Mutating a nanobody against ribosomal protein uL23

The target is large ribosomal subunit protein uL23 from Nitrososphaeria, or possibly one domain of it: MSKETTTKAAASAAEPKKEAPKKEANATAAPTISMTAEEATSLIIAPYVTEKTFNQIEKENKLAFIVAEKASKKEIIEAIQILYEAEATEVNTTRTIRGKKAFVRFKAPEGARDLATKLGLV

The starting binder was this nanobody (VHH): QVQLVESGGGPVEAGGSLRLSCAASGRTPGLATMAWFRQAPGKEREFLSVLWWHDGDASIADSVKGRFTMSRDPAKITVYLQMNGLKPEDTAVYYCAAVSGVLEDGVSDPSLYKDWGQGTQVTVSS

Predicted structure:
């Protein structure tokens, strides 16, 4: 199995790395695109943790959150970017008695694990 | 990082009541699930109760149901354990614990809680 396949995956990872460092290296003026940090905080309430969502961190590069009932998938993606400087590639939501839950898949390899560590979950 | 400080322990006669407090300081967004545990000498840590910060819901372990209740004061960022009808068997060090995620299952597993208080001693005399 060739390094070229890994190189293609690395090129994808390099693109996120290059974009992420450049965006993070930009001054403190990470743009307030369509949402303020205060608004983003109101949308993402807390990480949501079960044995299944713990396994998803490693196996699927996903992290689950309790989110505001009004939050759309696009707003969740934007809020995650603003709050954690992380790019989500997929968001699925589910309404339950305990609230609305969002399952967020990250673009960066191990993005969910890195964020979970930063949040004190692992 | 959240710092947890328990208080309200001490000696009490059997049948009496105590209210334990656990004040949290530091970043409050790092609180999502809080729990009370206790540990008697020579025994494993026992789960007593859990509270989910985002909605204030709480659950009590069957072994103390009807005698203990858990509550919170959001303004003081504090949780409480009200203990009534205390028995000598309730003698233990009582611990407050917290984690930054909402735990749906496994709430009784101490390894899931990342922040712990130092504990407060409760001693129930017969």
């Amino acid at each position: 199995m060739s390094k070229e396949t890994t190189t293609k995956a690395a090129a994808s990872a390099a693109e996120p790395k290059k974009e992420a460092p450049k965006k993070e290296a930009n001054a403190t003026a990470a743009p307030t695109i369509s949402m303020t940090a205060e608004e983003a905080t109101s949308l993402i309430i807390a990480p949501y943790v079960t044995e299944k969502t713990f396994n998803q961190i490693e196996k699927e590069n996903k992290l689950a959150f309790i989110v505001a009932e009004k939050a759309s998938k696009k707003e969740i993606i934007e809020a995650i970017q603003i709050l954690y400087e992380a790019e989500a590639t997929e968001v699925n939501t589910t309404r339950t008695i305990r609230g609305k839950k969002a399952f967020v898949r990250f673009k960066a390899p191990e993005g969910a694990r890195d964020l979970a560590t930063k949040l004190g979950l692992v | 990082q959240v710092q947890l400080v328990e208080s309200g322990g001490g000696p009490v006669e059997a049948g009496g009541s105590l209210r334990l407090s656990c004040a949290a300081s530091g970043r409050t967004p790092g609180l999502a699930t809080m729990a009370w545990f206790r540990q008697a000498p020579g025994k494993e840590r026992e789960f007593l109760s859990v509270l989910w910060w985002h909605d204030g819901d709480a659950s009590i372990a069957d072994s103390v149901k009807g005698r203990f209740t858990m509550s919170r004061d959001p303004a003081k960022i504090t949780v409480y354990l009200q203990m009534n009808g205390l028995k000598p068997e309730d003698t233990a060090v009582y611990y407050c614990a917290a984690v930054s995620g909402v735990l749906e299952d496994g709430v009784s597993d101490p390894s899931l809680y990342k922040d712990w208080g130092q504990g407060t001693q409760v001693t129930v005399s017969s």

The site centred on a stretch of target strand and loop from Ile45 to Thr50, followed by helical Glu51. Ile66 on another strand, and the loop residues Ile97, Arg98, Gly120 and Leu121, completed it. The nanobody's CDR3 lay along that stretch, making backbone hydrogen bonds to target Pro47 and Val49, while CDR2 met target Arg98. Numbering is sequential along each chain, not an antibody scheme. All structures and binding effects here were computed, so however reasonable they look, none is a measurement.

The first trial was Val99→Leu/Val102→Ile, both in CDR3. Val99 only grazed target Gly120, while Val102 lay against Tyr48 and Ile66 and bonded through its backbone to Pro47 and Val49. The double substitution enhanced predicted affinity for the target and became the baseline. Leu99 reached target Leu121, Ile102 added Ala46 to the existing contacts, and binder Lys114 settled against target Val122. Slightly larger hydrophobic side chains probably covered more nonpolar surface, though the credit cannot be divided between them.

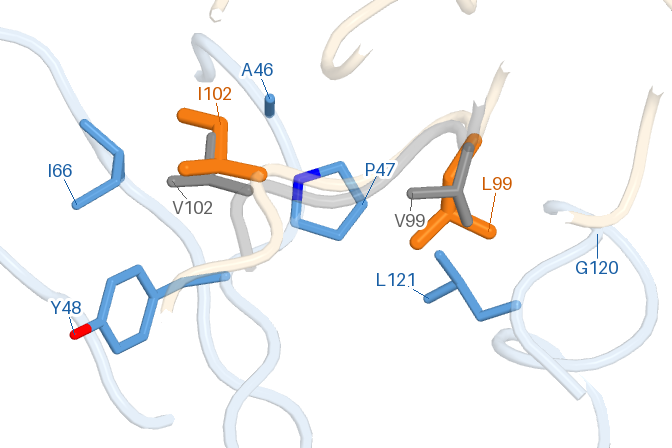
Val99→Leu/Val102→Ile near target Ala46, Pro47, Tyr48, Ile66, Gly120 and Leu121, with old side chains gray, new ones orange and target residues blue. These views use one predicted model apiece and draw its polar contacts as dashes; the description keeps to bonds found in a majority of the models.

Next came Ala32→Ser/Leu103→Val. Ala32, in CDR1, brushed target Ala46, and Leu103, in CDR3, rested on target Val49. With this pair in place, the target was predicted to be engaged far worse than by the baseline, and both were dropped. No reliable binding arrangement emerged. Valine may have been too short to cover Val49, or serine's hydroxyl may have been unwelcome beside a methyl group, but the trial did not separate them.

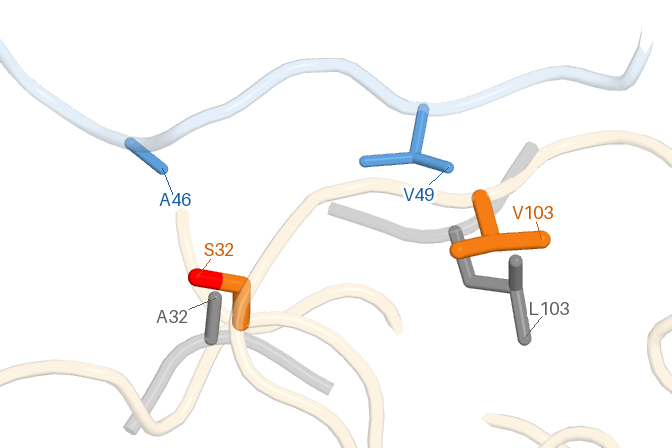
Ala32→Ser/Leu103→Val, shown with target Ala46 and Val49.

Gly101→Phe changed a CDR3 residue that had only faint contact with target Pro47, Val49 and Leu121. The takeaway for this mutation was that predicted binding improved, so it joined the baseline. The ring pressed against all three residues, and the pose shifted, bringing binder His54 against target Arg98. Leu99 lost Leu121, Lys114 lost Val122, and binder Ser100 lost a hydrogen bond to the backbone of target Leu119. Filling a hydrophobic hollow that glycine left open apparently outweighed those losses.

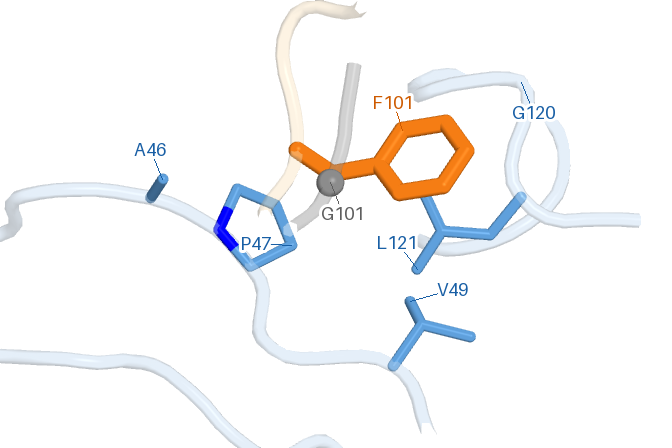
Gly101→Phe, shown with target Ala46, Pro47, Val49, Gly120 and Leu121.

In CDR2, Trp52→Pro replaced a side chain that lay against target Arg98. The substitution sharply reduced predicted affinity and was discarded. The complex could not be modelled with confidence. A tryptophan ring offers arginine a broad, electron-rich face, which proline cannot supply, and proline may also have distorted the backbone.

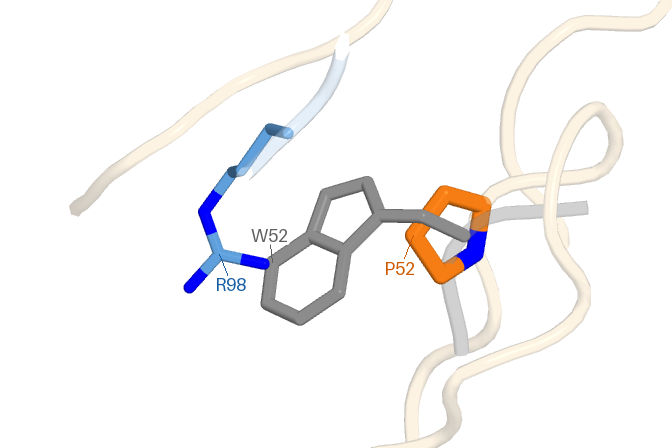
Trp52→Pro, shown with target Arg98.

Ser100→Ala altered a CDR3 residue that now only skimmed target Ala46 and Pro47. With alanine in place, the target was engaged about as well as by the baseline in the prediction, and serine stayed. Alanine made the same light contacts. The hydroxyl probably contributed little, its hydrogen bond having already gone when the pose shifted.

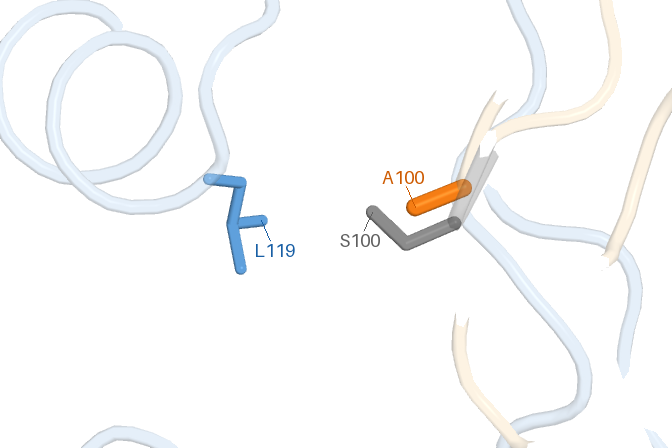
Ser100→Ala, shown with target Leu119.

Ala32→Glu returned to the CDR1 position that brushed target Ala46. The upshot was that predicted binding deteriorated, so alanine was kept. Glu32 actually made fuller contact with Ala46, and binder Lys114 gained a hydrogen bond to the backbone of target Gly120. Those gains do not explain the result. One possible cost was putting a carboxylate against nonpolar surface without a positive partner.

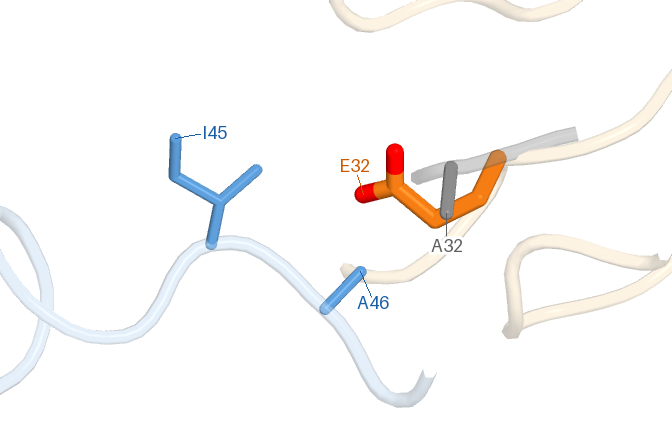
Ala32→Glu, shown with target Ile45 and Ala46.

Ile102→Ala/Asp105→Glu changed two CDR3 residues. Ile102 covered target Ala46, Tyr48 and Ile66 and made the backbone bonds to Pro47 and Val49. Asp105 touched target Thr50 and hydrogen-bonded to the backbone of Glu51, close to that residue's own negative charge. The double substitution greatly reduced predicted affinity and was not kept. There was no trustworthy pose to inspect. Alanine would remove much of the hydrophobic contact, and glutamate might misplace the hydrogen bond, so either or both could have been responsible.

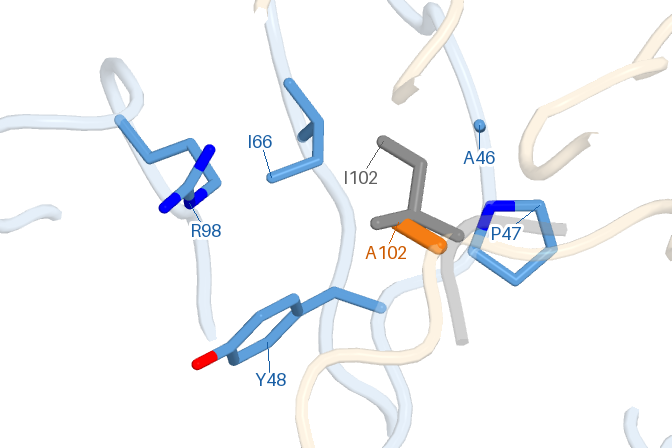
Ile102→Ala from the double mutant, shown with target Ala46, Pro47, Tyr48, Ile66 and Arg98.

Trp52→Met put a flexible side chain where the ring met target Arg98. With methionine there, modelled engagement was worse than the baseline's, and tryptophan remained. Met52 still touched Arg98, but binder His54 stopped leaning on that arginine and binder Asp55 lost its salt bridge to it. This suggested that the flat ring helped hold Arg98 where its other CDR2 partners could reach it.

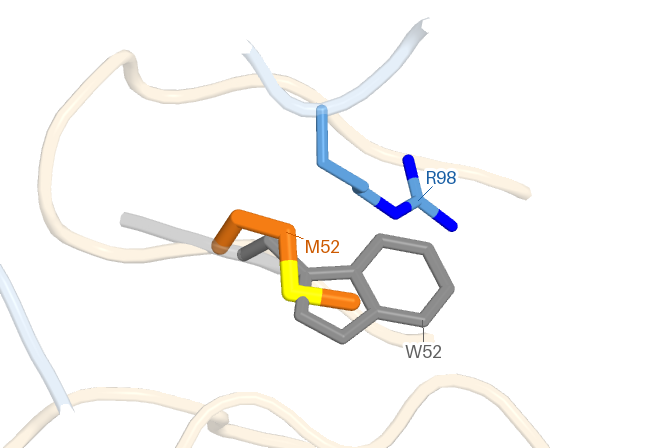
Trp52→Met, shown with target Arg98.

Trp52→Glu swapped the same ring, lying on target Arg98, for a negative charge. The takeaway was that predicted binding deteriorated badly, and the mutation was dropped. No dependable complex was obtained. Glutamate can pair with arginine, but the binder already had acidic residues nearby. As with proline and methionine, the missing aromatic face was the likeliest problem.

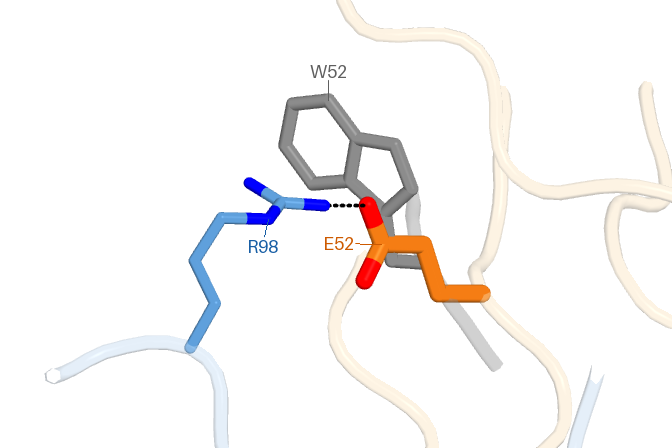
Trp52→Glu, shown with target Arg98.

Ser100→Leu put a larger side chain at the position skimming target Ala46 and Pro47. The substitution enhanced predicted affinity and was carried into the baseline. Leu100 did no more than graze Pro47, so target contacts do not account for the gain. Since alanine had been neutral, losing the hydroxyl was probably not enough, and leucine's bulk may have helped support the loop.

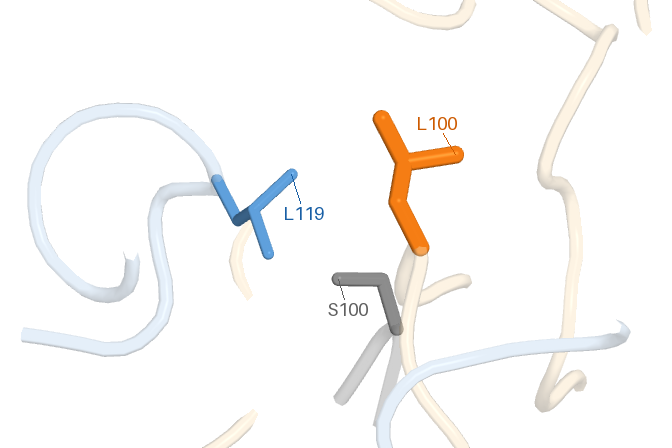
Ser100→Leu, shown with target Leu119.

Asp55→Glu lengthened a CDR2 side chain that formed a salt bridge with target Arg98. With glutamate in place, the target was predicted to be engaged far worse than by the baseline, so aspartate stayed. Glu55 kept the salt bridge and also lay against the arginine, but binder His54 lost its hydrogen bond to the Arg98 backbone. The extra methylene may have nudged CDR2 out of position. Conserving charge did not conserve the surrounding geometry.

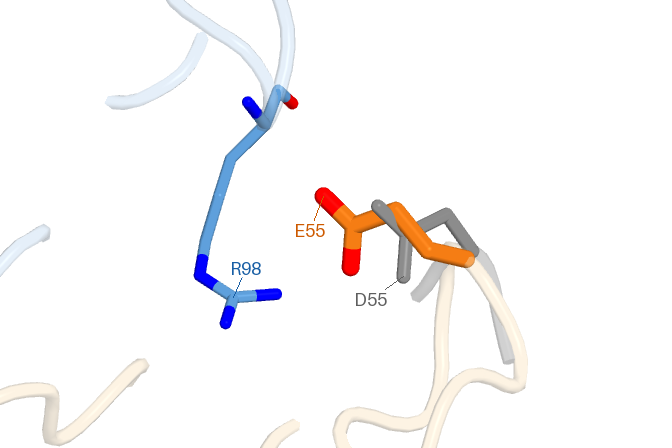
Asp55→Glu, shown with target Arg98.

Glu104→Asp shortened an acid in CDR3. Glu104 rested on target Tyr48 and Thr50, bonded backbone to backbone with Val49, and formed a salt bridge with Arg98. The bottom line was that predicted binding held about steady, and the baseline kept glutamate. Asp104 preserved the backbone bond, the salt bridge and the Tyr48 contact, giving up Thr50 while gaining a hydrogen bond to Tyr48. That exchange appeared to be roughly even.

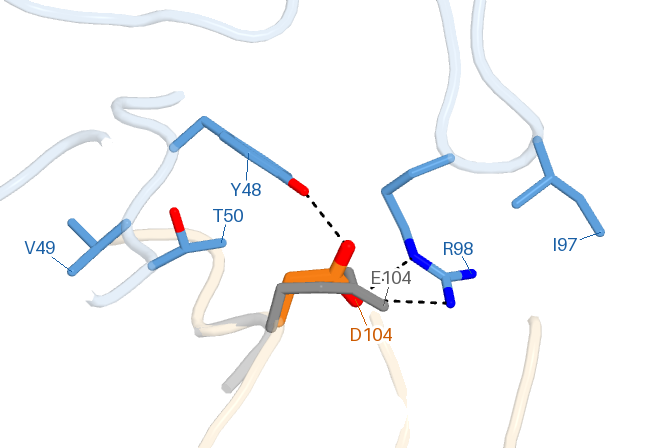
Glu104→Asp, shown with target Tyr48, Val49, Thr50, Ile97 and Arg98.

Trp52→Glu/Leu100→Trp changed both the ring against target Arg98 and the leucine grazing target Pro47. The double substitution steeply reduced predicted affinity and was set aside. It yielded no convincing pose. Trp52→Glu alone had done the same on the previous baseline, so it was probably sufficient here, and the trial said little about tryptophan at position 100.

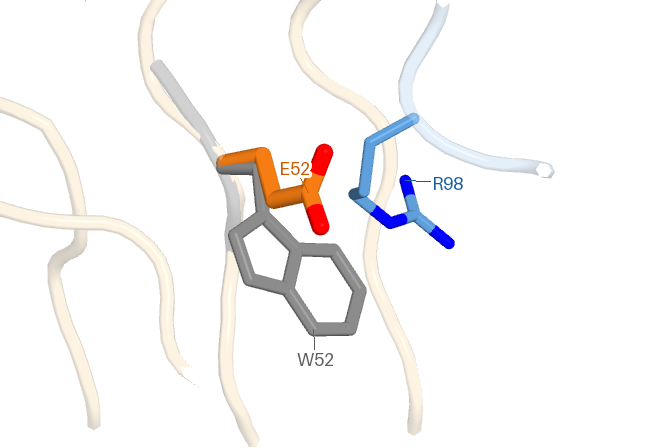
Trp52→Glu beside target Arg98, with the double mutant laid onto the earlier design's pose.

Asp105→Leu replaced the acid that touched target Thr50 and hydrogen-bonded to the backbone of Glu51. With leucine in place, predicted engagement was far worse than the baseline's, and aspartate was retained. The binder could not be placed reliably. Leucine is similar in size and shape but cannot accept a hydrogen bond, so that bond probably mattered more than any repulsion from Glu51.

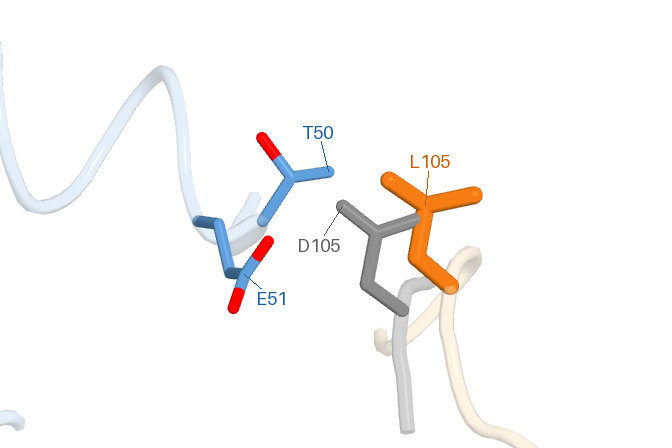
Asp105→Leu, shown with target Thr50 and Glu51.

Asp55→Ile put a hydrophobic side chain in place of the CDR2 acid paired with target Arg98. The takeaway was that predicted binding deteriorated, leaving the baseline unchanged. Ile55 touched the arginine but could not form a salt bridge, and binder Asp57 lost its own bridge to Arg98 as well. Together with the glutamate result, this suggested that the position needed both aspartate's charge and its short reach.

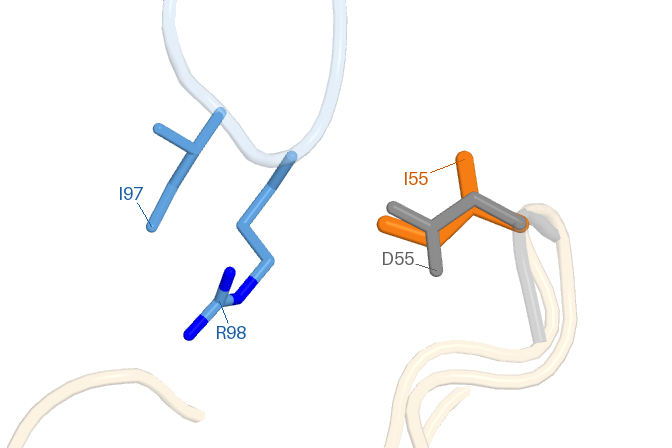
Asp55→Ile near target Ile97 and Arg98, with the old binder laid onto the new pose.

The best design overall carried Val99→Leu/Ser100→Leu/Gly101→Phe/Val102→Ile. It was predicted to bind far better than the starting nanobody, with a confidently modelled interface: QVQLVESGGGPVEAGGSLRLSCAASGRTPGLATMAWFRQAPGKEREFLSVLWWHDGDASIADSVKGRFTMSRDPAKITVYLQMNGLKPEDTAVYYCAALLFILEDGVSDPSLYKDWGQGTQVTVSS

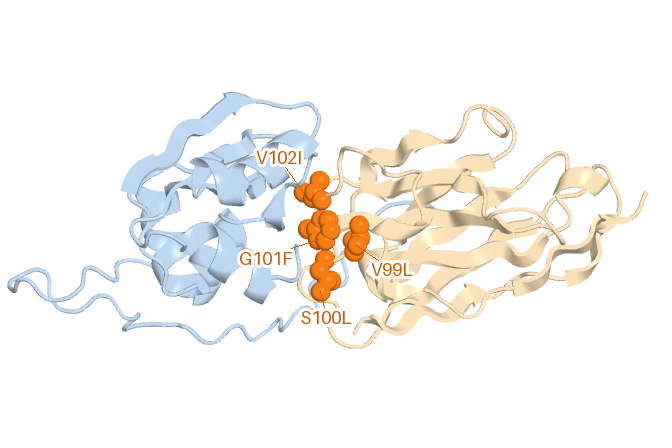
The whole final complex, with the target pale blue, the binder pale orange and side chains that differ from the start as orange spheres.

For this target, the predictions favored a CDR3 that bonded through its backbone to Pro47 and Val49 and covered the neighbouring surface with hydrophobic side chains. Phe101 suited the patch of target Pro47, Val49 and Leu121, and Ile102 lay across Ala46, Tyr48 and Ile66 while also reaching Arg98. Leucine was favored at binder position 100 for unclear reasons, and Leu99 was never tested alone. Position 104 accepted either acid as a partner for Arg98, while position 105 did best with aspartate bonding to the Glu51 backbone.

The other anchor was target Arg98, where the predictions favored the aromatic face of Trp52, His54 bonding to the arginine's backbone and touching Ile45, and salt bridges from Asp55 and Asp57. They argued against losing the ring at 52, lengthening or neutralizing Asp55, making 105 hydrophobic, or putting an acid at 32. Shrinking Ile102 or Leu103 also looked risky, though each was tried only alongside another mutation.